# Mutating a nanobody against a Kordiimonas acetyltransferase

The starting design is a 113-residue nanobody that sets its three CDR loops and part of its framework against ribosomal protein S18-alanine N-acetyltransferase from Kordiimonas. All structures and binding outcomes here are computed, not measured.

Target: MLTIMKMTDVPDDSVLDLLATIHAQAFAQQGDRAWRADEFLSLVEMPGAGVLLAVVQEEMAGFLLYRSAADEAELITIAVLPNQQGKRIALKLITDMRDRLGAMNVARVFLEVREDNERAIKLYKGIGFEITGKRPRYYQTQSGKLVDALCLCLILNNPSHAKEK

Starting design: DVQLVESGGGLVQPGGSLRLSCAASESLDNINTLAWYRQGPGEQRELVAVIWLNGVTFYADSVKGRFTISRDNAKNMVYLLMSNLRPEDTAVYYCNRSRRSPWGQGTQVTVSS

Predicted starting complex, target first:
């Protein structure tokens, strides 16, 4: 059984080490820089930060880190352990974030993704994210190749609730 | 302030098993997460396993399926049951709740082929 749990306060350092470990494992095969536990500490201490943890059969499987401010939010990073991929964990994490942010009256969620990450782009578009911009040569791969970042946005308005007259 | 003392290390043959213990000086009921770390010769300290108060766990990929973390809050104990040990598991093992807390002396595990 897959469940999503939200961290409710600043975590113990062992949880920060865990986030760093999951991130490193999830991003190693693409050559992306692994974020350190002290970087996660800085992020989770920001006002409006939230961390969702994915649990499969009582074992940690992945996480999502977001930040909200006013009516906007940003999906900062999402990581799923390699041996847990293909089980719709990323979809469940993003859907849970979307529902929570909607309940907080967030109107828009933003993210950035490497333009060559076709799998992630397909997932985000399937959820309803649309491309709104591009940051040229934003990422550098281990081979030295520069890759653009796509900027995506998800609108959380429900037109059925926007009845004004 | 919680003090954590590791024990149960030793010399073991490859394929063998060992159970590490971590004794807490105070109740674990208010400690949400507890973890085992290890540091091999010339290596950085690395996370091995985490256990939450609600029983959720995490294992580093290198030990998953072979190691089991558990906690007994009534006895103020955390355990690491290690099975099918390999030479690369040779390390000093530490129990901690926060890396901002002082590290204990650890307990040495040596897997000798």

Numbering runs sequentially along each chain, not by an antibody scheme. The binder's CDR2 lays Trp52, Val56 and Phe58 on a hydrophobic patch around target Leu18 and Met60, while its CDR3 arginines pair with target Asp12, Asp13 and Asp17. Each trial mutates the parent, the best design so far, and only an improvement is carried forward.

## Trial 1: F58M and S98I

Do F58M and S98I improve complementarity with the target?

Prediction: No, binding worsens greatly. In the parent, Phe58 rests on target Leu18, Thr21 and Met60, and Ser98 hydrogen-bonds to target Asp13. The mutant cannot be placed reliably, and losing either the ring or the hydroxyl could be why.

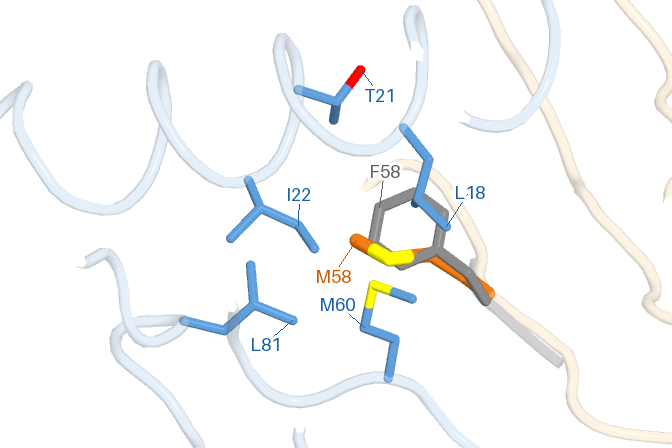
F58M beside target Leu18, Thr21 and Met60, with the old side chain gray, the new one orange and target residues blue. Dashes in these pictures mark polar contacts in a single prediction; a bond that most other predictions lack is treated as absent in the text.

## Trial 2: W52T and V56K

Could W52T and V56K give the binder a tighter hold?

Prediction: No, a much looser hold, with no dependable pose. Binder Trp52 covers target Met5, Val15, Leu18 and Met60, and binder Val56 meets target Val55 and Met60. A small threonine and a charged lysine probably suit this greasy surface poorly.

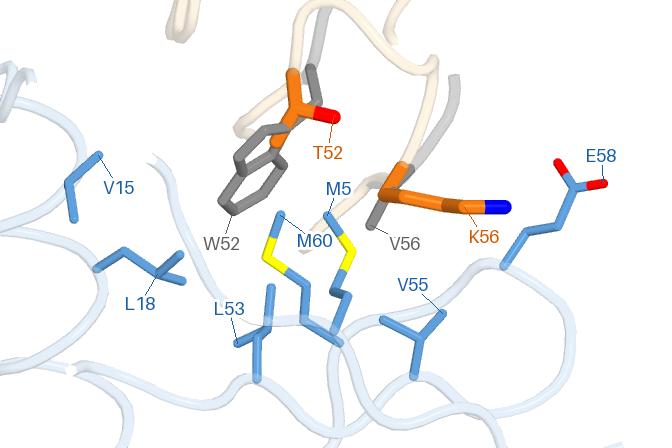
W52T and V56K near target Met5, Val15, Leu18, Val55 and Met60.

## Trial 3: S98Y and R99Y

Do S98Y and R99Y favor or disfavor binding?

Prediction: They strongly disfavor it. The parent's Ser98 bonds to target Asp13, and its Arg99 forms a salt bridge with target Asp17. No convincing complex emerges, perhaps because the tyrosines remove a charge and crowd the loop.

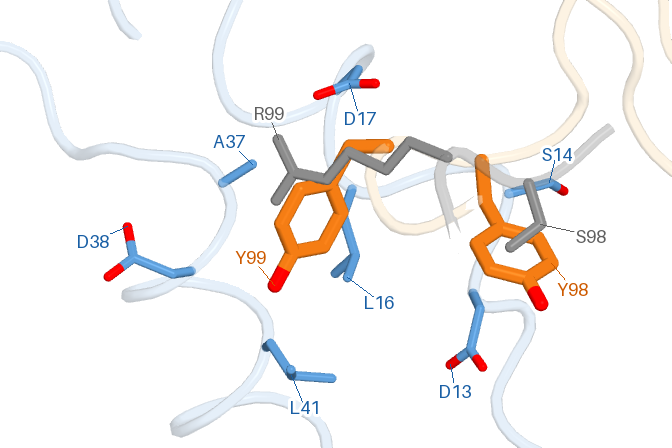
S98Y and R99Y near target Asp13, Ser14 and Asp17.

## Trial 4: Y59W and R99F

Do Y59W and R99F make the surfaces fit better?

Prediction: No, binding is far worse, and the pose is uncertain. Binder Tyr59 only grazes target Glu59, whereas phenylalanine at 99 cannot keep the salt bridge to target Asp17. The lost charge is a plausible cause, though the tryptophan may contribute.

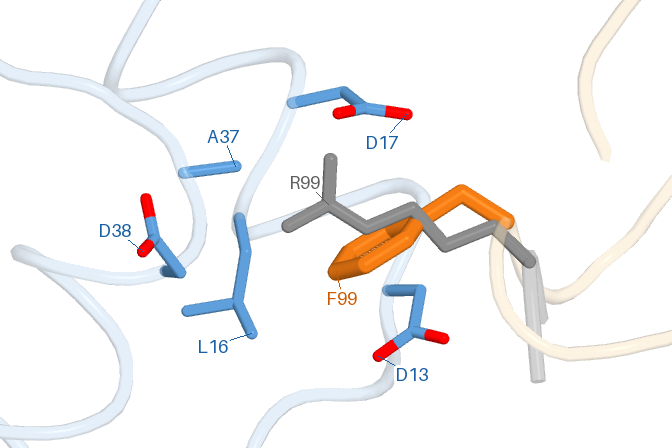
R99F near target Asp13, Asp17 and Ala37.

## Trial 5: T33I and F58H

Could T33I and F58H tighten the grip?

Prediction: No, it loosens sharply. In CDR1, Thr33 hydrogen-bonds to target Asp12 and Ser14. Isoleucine lacks its hydroxyl, and histidine offers target Leu18 and Met60 a smaller, more polar ring than phenylalanine. With no trustworthy pose, either remains suspect.

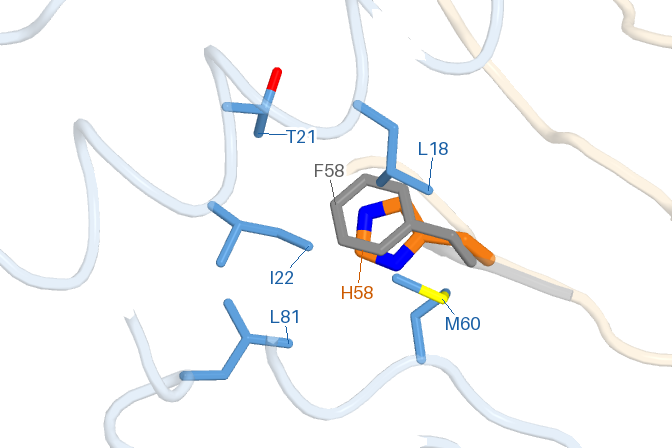
F58H near target Leu18, Thr21 and Met60.

## Trial 6: T57D and F58I

Do T57D and F58I help or hinder binding?

Prediction: They hinder it severely, leaving the binder's position unresolved. Binder Thr57 pairs backbone to backbone with target Glu58 and Met60. Aspartate there may be repelled by target Glu58 and Glu59, while isoleucine may fill the phenylalanine's place poorly.

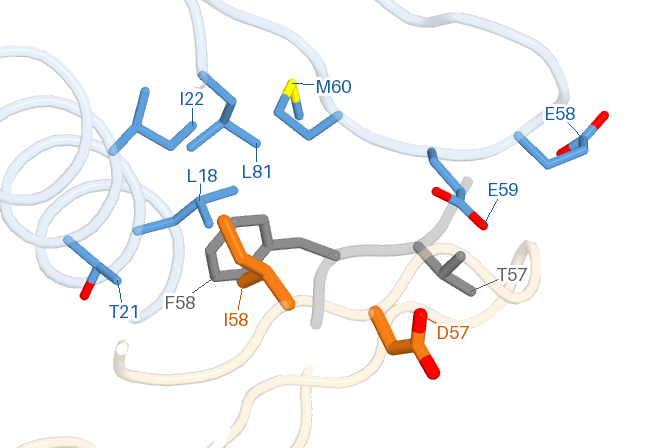
T57D and F58I near target Leu18, Glu58, Glu59 and Met60.

## Trial 7: T33E and S98T

Do T33E and S98T improve the match at the interface?

Prediction: No, binding falls steeply, and no pose is credible. The parent's Thr33 and Ser98 bond to target Asp12 and Asp13, respectively. Glutamate likely brings repulsion to this acidic stretch, though threonine's extra methyl at 98 could also interfere.

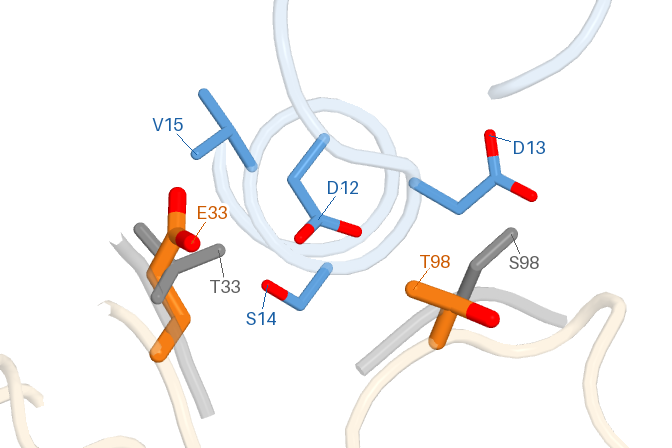
T33E and S98T near target Asp12, Asp13, Ser14 and Val15.

## Trial 8: T33V and T57N

Could T33V and T57N give a firmer hold?

Prediction: Yes, a firmer hold, and this becomes the parent. Binder Val33 gives up the hydrogen bonds to target Asp12 and Ser14 but stays against target Val15, a good nonpolar partner. Binder Asn57 keeps the backbone pairing and adds a hydrogen bond to the backbone of target Glu58. Either mutation could supply the gain.

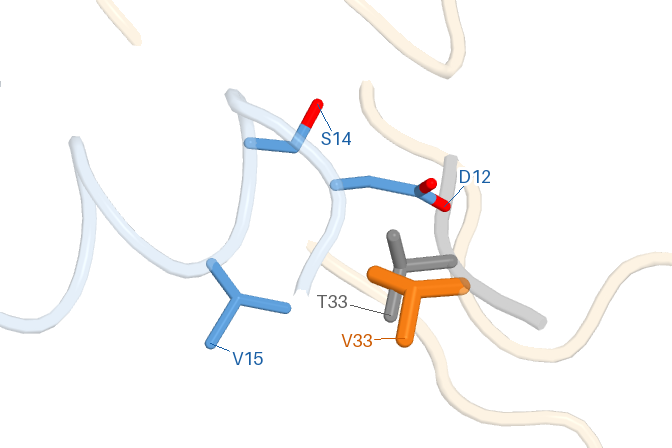
T33V near target Asp12, Ser14 and Val15.

## Trial 9: N54T and N57T

Is binding favored or disfavored by N54T and N57T?

Prediction: It is disfavored. Binder position 54 loses a faint contact with target Met5, and restoring Thr57 removes the extra bond to target Glu58. This suggests that asparagine is useful at 57, without isolating its effect.

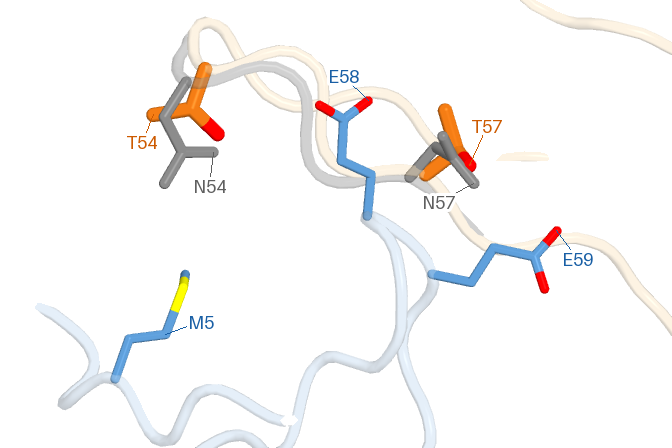
N54T and N57T near target Met5, Glu58 and Glu59.

## Trial 10: G55K and V56A

Do G55K and V56A improve complementarity?

Prediction: No, binding is much worse, with no reliable placement. The parent's Gly55 brushes target Glu58, and its Val56 leans on target Val55. Lysine might attract that glutamate, but replacing glycine may strain the turn, and alanine offers less hydrophobic surface than valine.

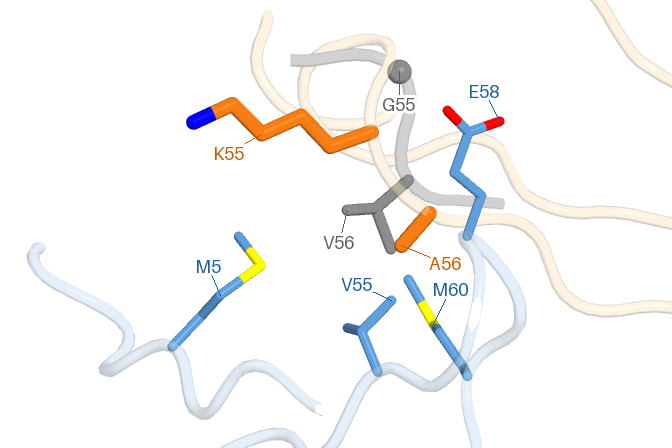
G55K and V56A near target Val55, Glu58 and Met60.

## Trial 11: A35L and S98R

Could A35L and S98R strengthen the hold?

Prediction: No, the hold stays similar, so the parent stands. Binder Leu35 makes fuller contact with target Ser14 than alanine does, and position 98 trades its bond to target Asp13 for a backbone bond to Ser14. Binder Arg99 also gains a backbone bond to that serine, while binder Leu47 leaves target Asp17. Gains and losses may cancel.

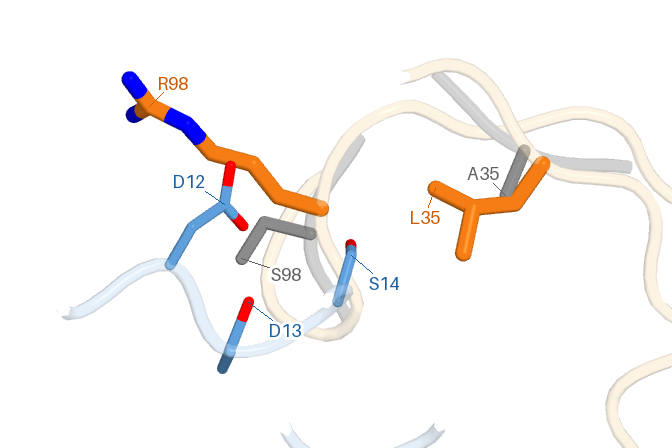
A35L and S98R near target Asp12, Asp13 and Ser14.

## Trial 12: R97K and S98G

Do R97K and S98G work for or against binding?

Prediction: They favor it, and both enter the parent. Where binder Arg97 only skims the target, Lys97 hydrogen-bonds through its backbone to target Ser14. Binder Gly98 loses serine's bond to target Asp13. Binder Arg99 shifts its packing from target Asp13 to Ala37, and binder Val33 now reaches target Asp12. Glycine's flexibility may let the loop reseat, although the two mutations are not separated.

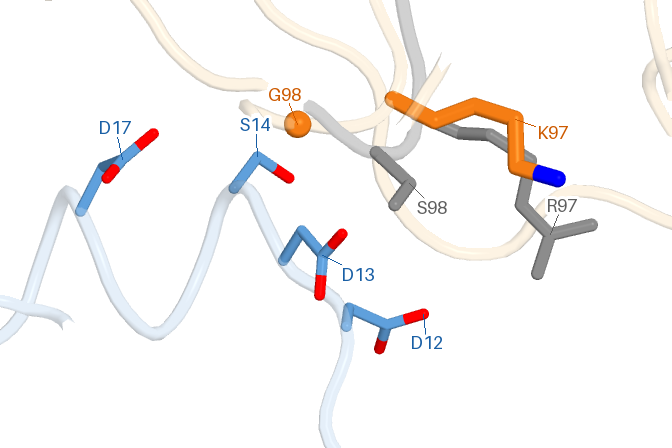
R97K and S98G near target Asp12, Asp13, Ser14 and Asp17.

## Trial 13: V56I and R100N

Do V56I and R100N improve the fit?

Prediction: No, binding worsens. The larger Ile56 in the binder exchanges target Met60 for Met5, which binder Trp52 stops touching. Binder Asn100 loses arginine's salt bridge to target Asp13 and contact with target Leu41, and binder Arg99 leaves target Ala37. Both charge and packing may matter.

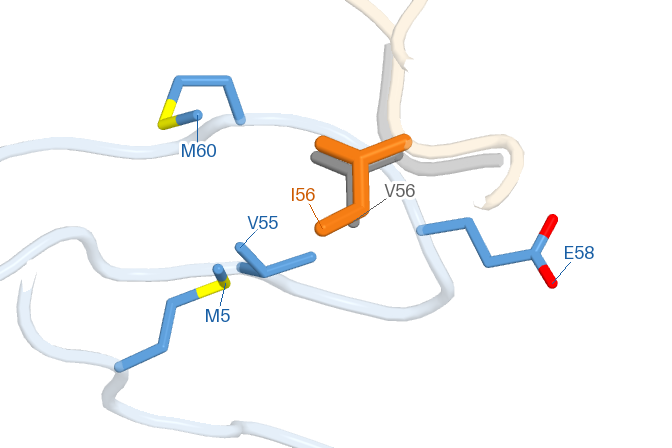
V56I near target Met5, Val55 and Met60.

## Trial 14: R99I and R100Y

Could R99I and R100Y make the binder hold more tightly?

Prediction: No, it holds far more loosely. The salt bridges to target Asp17 and Asp13 both vanish. Binder Ile99 lies against target Asp13, and binder Tyr100 hardly reaches the target. Uncharged bulk seems a poor substitute for arginine beside these carboxylates.

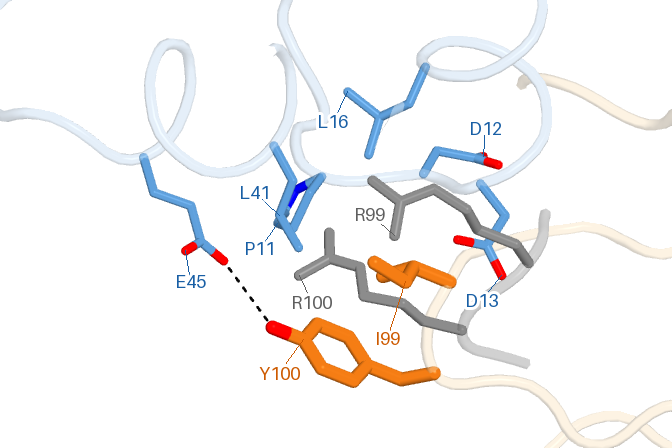
R99I and R100Y near target Pro11, Asp13 and Leu41, with the old binder laid onto the new pose.

## Trial 15: N32Y and N57S

Do N32Y and N57S favor or disfavor binding?

Prediction: They disfavor it greatly. Binder position 32 still only grazes target Asp12, and Ser57 preserves the backbone pairing with target Glu58 and Met60. Binder Trp52 loses target Val15, but the contacts do not explain so large a drop.

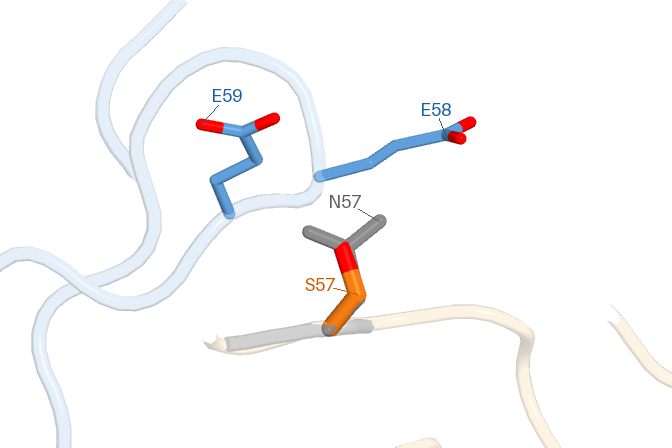
N57S near target Glu58 and Glu59.

## What does this target want from a binder?

The best design carries T33V, T57N, R97K and S98G. It is predicted to bind far better than the start, with moderate confidence in the modelled interface.

Final design: DVQLVESGGGLVQPGGSLRLSCAASESLDNINVLAWYRQGPGEQRELVAVIWLNGVNFYADSVKGRFTISRDNAKNMVYLLMSNLRPEDTAVYYCNKGRRSPWGQGTQVTVSS

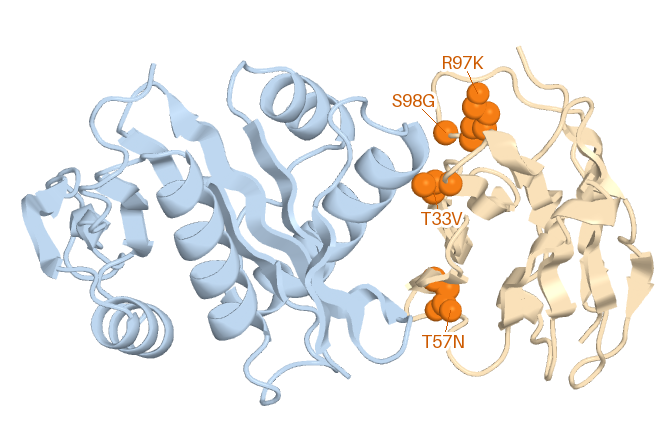
The final complex, with the target pale blue, the binder pale orange and side chains that differ from the start as orange spheres.

On the hydrophobic patch, the predictions favor large aromatics at binder positions 52 and 58 and valine at 56, with Asn57 pairing along the target's backbone. On the acidic stretch, they favor arginines at binder positions 99 and 100 facing target Asp17 and Asp13. A compact Val33 against target Val15 and the Lys97–Gly98 pair near target Ser14 complete the loop contacts. From the framework, Tyr37 bonds to target Asp17, Leu47 rests on target Asp17 and Leu18, and Lys64 pairs with target Glu59, though no trial tests these three.

The predictions argue against shrinking the aromatics, putting charge on the hydrophobic patch, setting acids beside the target's acids, or neutralizing binder Arg99 and Arg100. Because every trial changes two residues, each single-position preference remains an inference.